The starting design was a nanobody set against a nuclear transport factor 2 family protein from Actinomycetota. Its CDR2 lay along a helical stretch of the target, its CDR3 met the strands and C-terminus, and its framework covered a loop between them.

Target sequence: MAEPEIERLLARYCQRCDDGDWEAFAELFAVDARFVVMGRTSEGRAAIRAFLEGSMPPERRGKHLIAQSDVEVDASGDTAFAVTDFTFVAKVDGGYAITSAGRYHDDLRRDAGGEWRFARREIRFL

Starting nanobody: QVQLQESGGGLVQAGGSLRLSCAASGSISRIDGAGWYRQAPGKQREFVAISIGKNIDAAGSVKGRFTISRDNAKNTVYLQMNSLEPEDTAVYYCNVLYLAREYWGQGTQVTVSA

Residues are numbered sequentially along each chain, not by an antibody scheme. All structures and effects on binding here were computational predictions, not measurements.

In the framework, Tyr37 packed on target Met38 and hydrogen-bonded to its backbone, while Phe47 rested on target Gly39 and Arg40. From CDR2, Asp57 formed a salt bridge with that arginine, and Lys54 and Asn55 held the helix around target Gly54. From CDR3, Leu97 and Glu102 leaned on target Phe125.

## Mutant 1: position 102

Changing glutamate 102 to glutamine in CDR3 was predicted to boost binding. Both side chains packed on target Phe125, but the amide also hydrogen-bonded to its backbone. Glutamine can donate a hydrogen bond where a carboxylate cannot, and losing a negative charge near the target's C-terminus may also have helped. This became the running best.

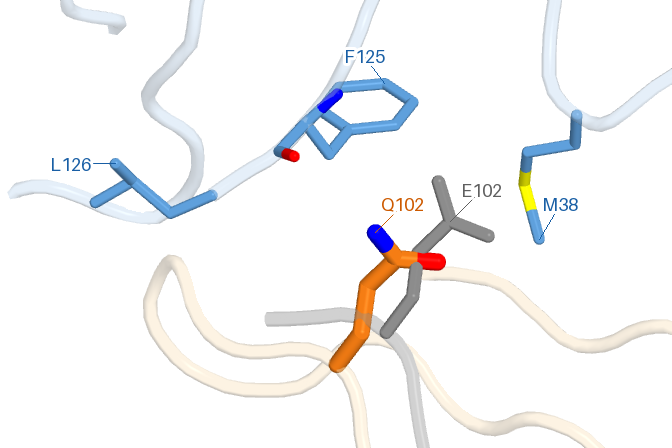
Glutamate 102 to glutamine near target Phe125 and Leu126, with the old side chain gray, the new one orange and the target blue. Here and below, any dashes link polar atoms that lie close in one sampled model; a bond that most other predictions lack is treated as absent in the text.

## Mutant 2: position 97

Leucine 97 to phenylalanine, also in CDR3, left predicted affinity about level. Leucine had packed on target Phe125, and the larger ring reached target Met38 as well. Either hydrophobic residue apparently suited the spot, and the mutation was not kept.

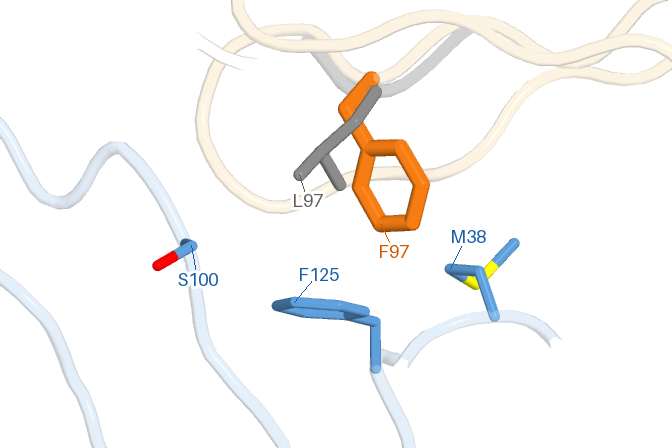
Leucine 97 to phenylalanine, with target Met38, Ser100 and Phe125.

## Mutant 3: positions 95 and 100

With asparagine 95 to tyrosine and alanine 100 to asparagine, the mutant ranked far lower. In the running best, Asn95 only grazed target Met38, while Ala100 lay against target Ile98 and Ser100 and shared a backbone hydrogen bond with target Thr99. The mutant could not be placed reliably, so crowding by either larger CDR3 residue was only a guess.

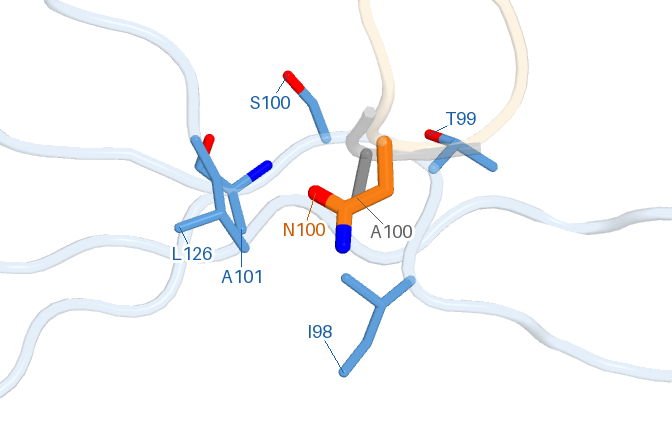
Alanine 100 to asparagine beside target Ile98, Thr99 and Ser100.

## Mutant 4: positions 29, 54 and 97

Serine 29 to threonine, lysine 54 to arginine and leucine 97 to phenylalanine together came out ahead in the prediction. Neither residue at CDR1 position 29 held a steady contact. Arg54 kept the lysine's backbone hydrogen bond to target Gly54 and its packing on target Pro57, and added a salt bridge to target Glu59. Phe97 again spanned target Met38 and Phe125. No one mutation could be credited, and all three were carried forward.

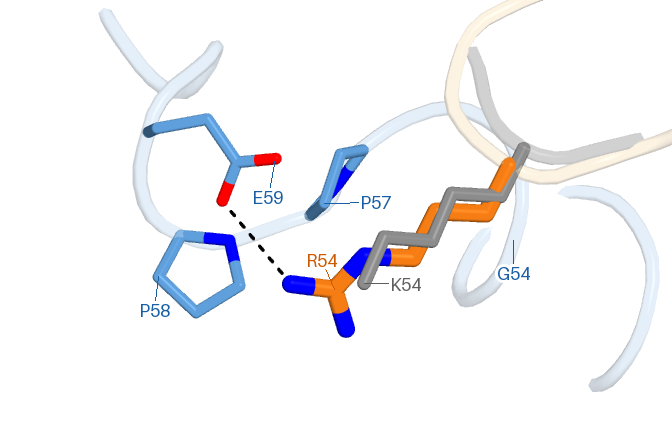
Lysine 54 to arginine, with target Gly54, Pro57 and Glu59.

## Mutant 5: position 30

Predicted affinity fell sharply with arginine 30 to asparagine in CDR1. The arginine had sat near the like charge of target Arg60, and the asparagine made no lasting contact, so the local change did not explain the result. Farther off, Phe97 lost target Met38 and Ala100 lost packing on target Ile98 and Thr99, suggesting that CDR3 had shifted.

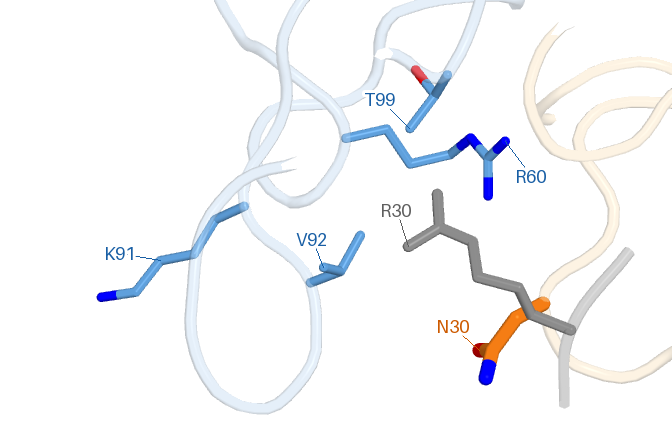
Arginine 30 to asparagine, with target Arg60, Lys91, Val92 and Thr99.

## Mutant 6: positions 30, 31 and 54

Combining arginine 30 to leucine, isoleucine 31 to glutamate and arginine 54 to threonine was predicted to diminish binding greatly. Leu30 found no steady partner, and Glu31 gained a backbone hydrogen bond to target Arg60 as Asp32 lost one. The short Thr54 still hydrogen-bonded to target Gly54 but gave up target Pro57 and Glu59. Those losses may have mattered, though the CDR1 mutations could equally have been responsible.

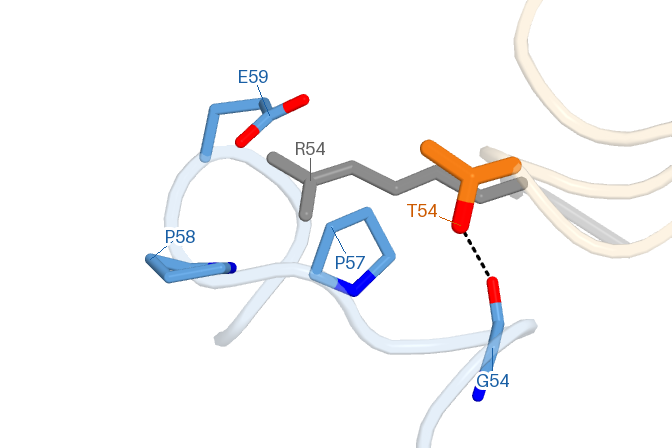
Arginine 54 to threonine, with target Gly54, Pro57 and Glu59.

## Mutant 7: position 33

Glycine 33 to methionine in CDR1 increased predicted affinity. Where glycine had made no steady contact, methionine packed on target Met38 and Phe125, and the binder's Ile50 and Ile52 also settled onto Met38. The flexible, nonpolar side chain probably filled empty space over this hydrophobic patch. The mutant became the running best.

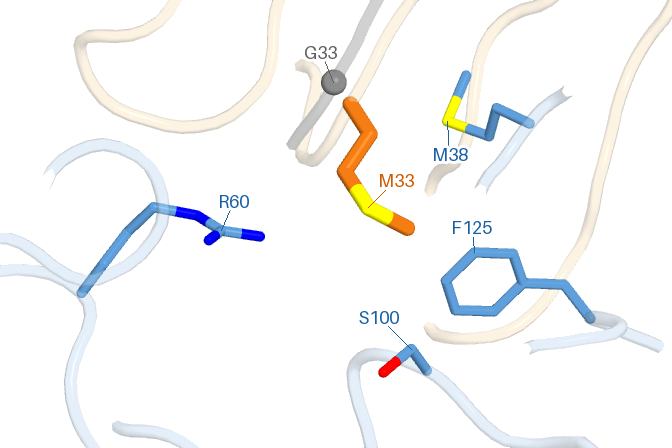
Glycine 33 to methionine, with target Met38 and Phe125.

## Mutant 8: position 34

Next door, alanine 34 to tryptophan came out far behind in the prediction. Alanine had just brushed target Met38. Tryptophan made no stable contact with the target, and both Met33 and Ile52 lost their packing on Met38. The bulky indole probably displaced its neighbours, a cost that a new salt bridge from Asp32 to target Arg60 did not offset.

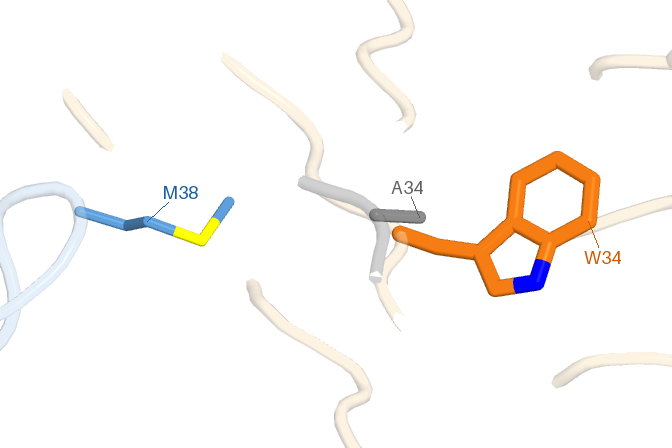
Alanine 34 to tryptophan near target Met38.

## Mutant 9: positions 50, 95 and 97

The mutant carrying isoleucine 50 to glutamate, asparagine 95 to leucine and phenylalanine 97 to valine ranked much lower. In CDR2, Glu50 traded packing on target Met38 for a salt bridge with target Arg40. Leu95 remained marginal, and the small Val97 reached neither target Met38 nor Phe125. Met33 and Phe47 lost packing too. Together, the mutations seemed to strip away more hydrophobic contact than an ion pair could repay.

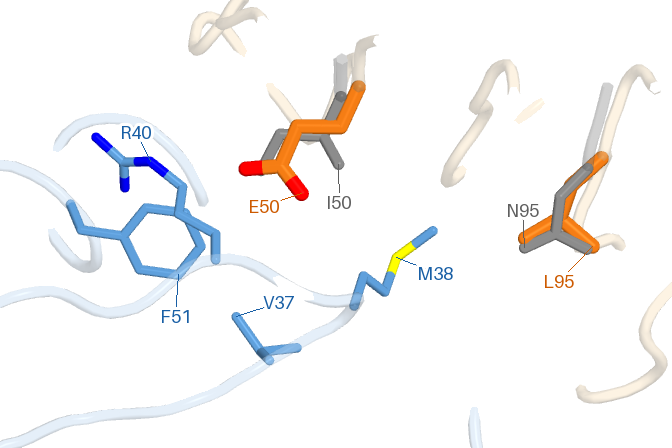
Isoleucine 50 to glutamate and asparagine 95 to leucine, with target Met38 and Arg40.

## Mutant 10: position 102

Glutamine 102 to leucine brought a large decrease in predicted affinity. In the running best, the glutamine hydrogen-bonded to the backbone of target Leu126. Leucine, unable to do so, packed on target Met38, while Ile52 and Phe97 lost their hold on that residue. This position appeared to need a polar group for the target's terminal backbone.

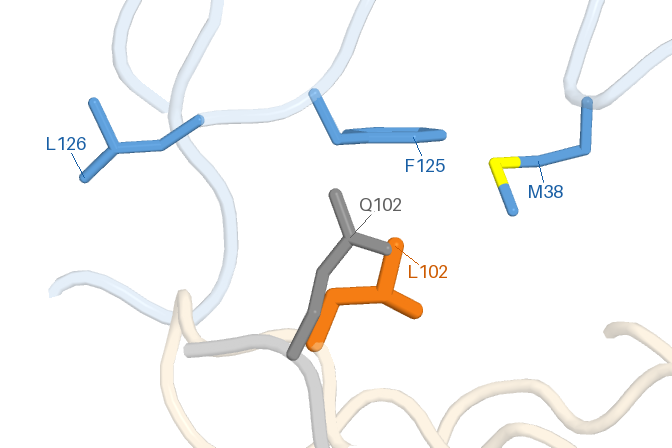
Glutamine 102 to leucine, with target Met38, Phe125 and Leu126.

## Mutant 11: positions 53 and 55

In CDR2, glycine 53 to threonine with asparagine 55 to arginine ranked far below the running best. Gly53 had only skimmed the helix, whereas threonine hydrogen-bonded to the backbone of target Gly54 and Ser55. Arg55 still packed on target Phe51 but lacked the asparagine's hydrogen bonds, and Arg54 lost its backbone bond to target Gly54. The added bulk may have pushed the loop out of register.

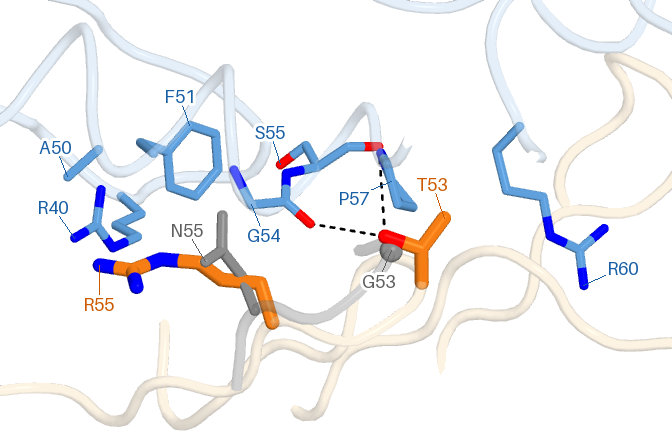
Glycine 53 to threonine and asparagine 55 to arginine, with target Phe51, Gly54, Ser55 and Arg60.

## Mutant 12: positions 50 and 53

Predicted affinity fell with isoleucine 50 to leucine and glycine 53 to arginine. Leu50 kept target Met38 and added target Arg40 and Phe51. Arg53 hydrogen-bonded to the backbone of target Ser55 and packed along target Met56, Pro57 and Arg60. These richer contacts did not explain the decline, although positive charge beside Arg60 or the loss of glycine's flexibility might have contributed.

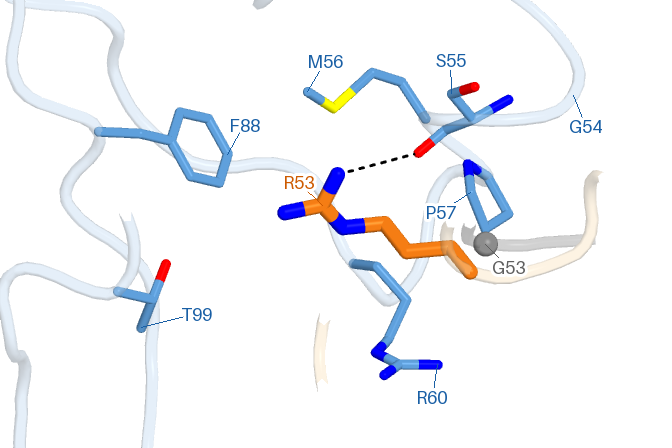
Glycine 53 to arginine, with target Ser55, Met56, Pro57 and Arg60.

## Mutant 13: positions 35 and 53

Glycine 35 to histidine plus glycine 53 to lysine was predicted to weaken binding severely. The glycines had lain lightly against the target, Gly35 of CDR1 at Met38 and Gly53 at the helix. No trustworthy binding arrangement emerged for the mutant. Either site may have lacked room for a large side chain.

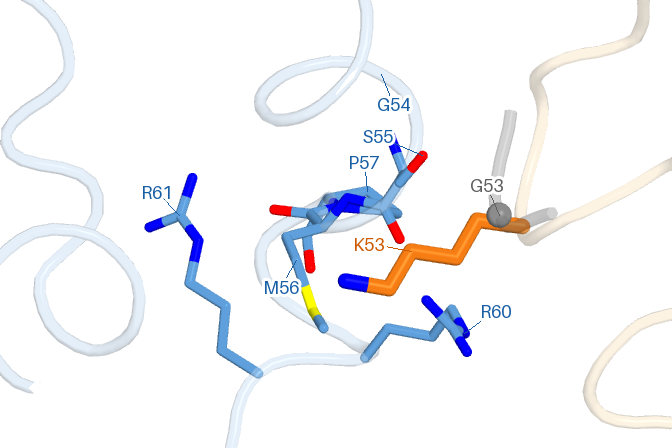
Glycine 53 to lysine, laid onto the earlier design's pose, with target Ser55, Pro57 and Arg60.

## Mutant 14: position 54

Returning arginine 54 to lysine made little difference to predicted affinity. Lysine preserved the backbone hydrogen bond to target Gly54 and the packing on target Pro57, but not the salt bridge to target Glu59. That bridge therefore seemed dispensable. The running best kept its arginine.

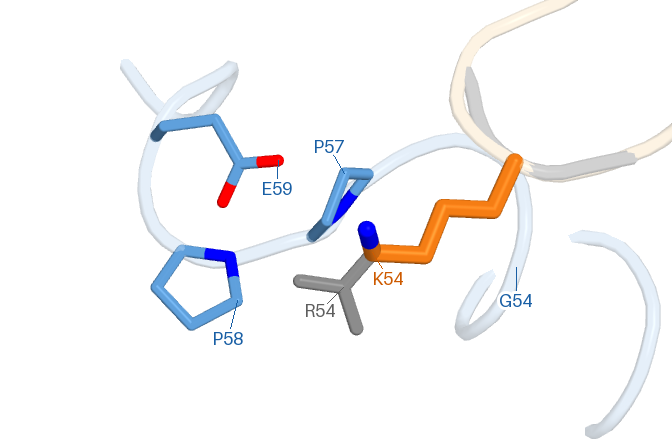
Arginine 54 to lysine, with target Gly54, Pro57 and Glu59.

## Mutant 15: positions 32 and 53

Aspartate 32 to alanine, paired with glycine 53 to methionine, finished well behind in the prediction, a large drop. Asp32 of CDR1 had been in slight contact with target Arg60 and Thr99, which alanine lost. Met53 packed on target Ser55, Pro57 and Arg60. Since methionine is neutral, charge repulsion at position 53 could not explain this loss. Strain in the loop or removal of the acid near Arg60 might have.

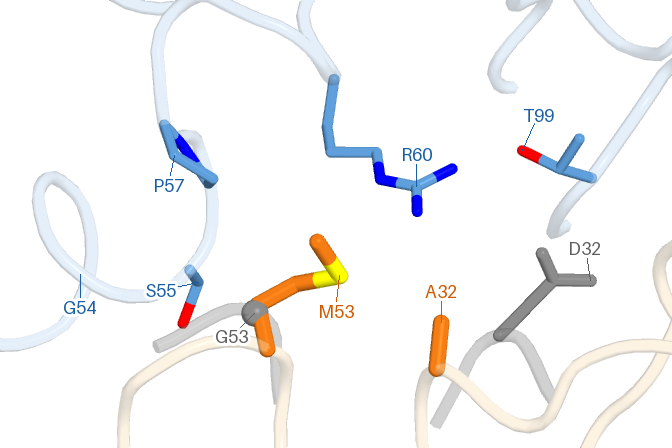
Glycine 53 to methionine and aspartate 32 to alanine, with target Ser55, Pro57, Arg60 and Thr99.

## Mutant 16: positions 30 and 55

With arginine 30 to serine and asparagine 55 to valine, predicted affinity rose. Arg30 had been only loosely in touch with the target, and serine made no steady contact, but Asp32 now formed a salt bridge with target Arg60. Val55 gave up the asparagine's hydrogen bonds and packed on target Phe51, Gly54 and Ser55. A compact nonpolar group plausibly suited that helix face, though the pair's effects could not be separated. Both mutations joined the running best.

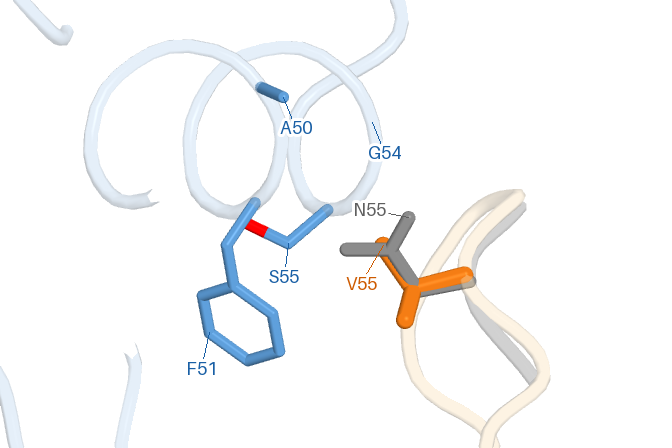
Asparagine 55 to valine, with target Phe51, Gly54 and Ser55.

## Mutant 17: positions 55 and 97

Reverting valine 55 to asparagine and phenylalanine 97 to leucine ranked lower. Asn55 regained its hydrogen bonds but no longer packed on target Phe51. Leu97 held only target Phe125, and Ile50 also lost target Met38. Because leucine and phenylalanine had earlier performed alike at 97, the valine seemed the likelier loss, although that comparison came from a different background.

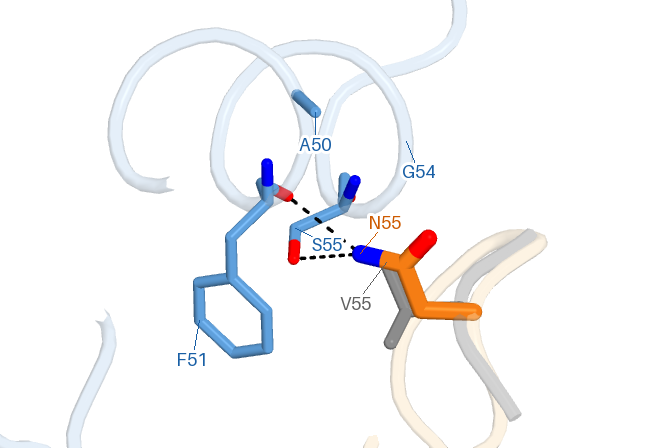
Valine 55 to asparagine, with target Phe51, Gly54 and Ser55.

## What the predictions favor

Mutant 16 was the best design overall, ranking far above the start with a confidently modelled interface. It differed by Thr29, Ser30, Met33, Arg54, Val55, Phe97 and Gln102.

Final nanobody: QVQLQESGGGLVQAGGSLRLSCAASGSITSIDMAGWYRQAPGKQREFVAISIGRVIDAAGSVKGRFTISRDNAKNTVYLQMNSLEPEDTAVYYCNVFYLARQYWGQGTQVTVSA

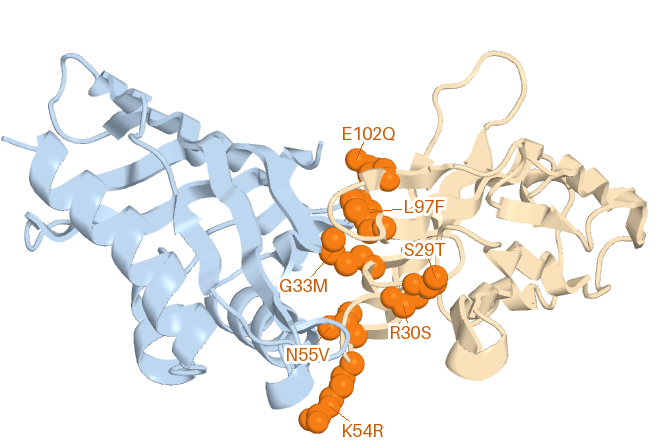
The final complex, with the target pale blue, the binder pale orange and the side chains that differ from the start as orange spheres.

Above all, the predictions favored hydrophobic cover over target Met38 and Phe125, supplied by the binder's Met33, Tyr37, Ile50 and Phe97. At the edge of that patch, they preferred glutamine at 102, a neutral hydrogen-bond donor, over glutamate or leucine. Phe47 and Asp57 at target Arg40, and Ala100 against the strand at target Thr99, remained in place, though none was tested alone.

Along the target's helix, they favored a long basic residue at binder position 54, either lysine or arginine, and probably a compact hydrophobic one at 55. Asp32 offered a countercharge to target Arg60. Position 30 gave no simple rule, since serine appeared in an improved design while asparagine alone was strongly disfavored.

The predictions argued against bulk at binder position 34 and against uncovering target Met38 for a salt bridge. Every mutant that replaced Gly35, Gly53, Asn95 or Ala100 also ranked lower, always with other mutations present, so those residues looked safest left alone, even where a larger side chain offered more contact.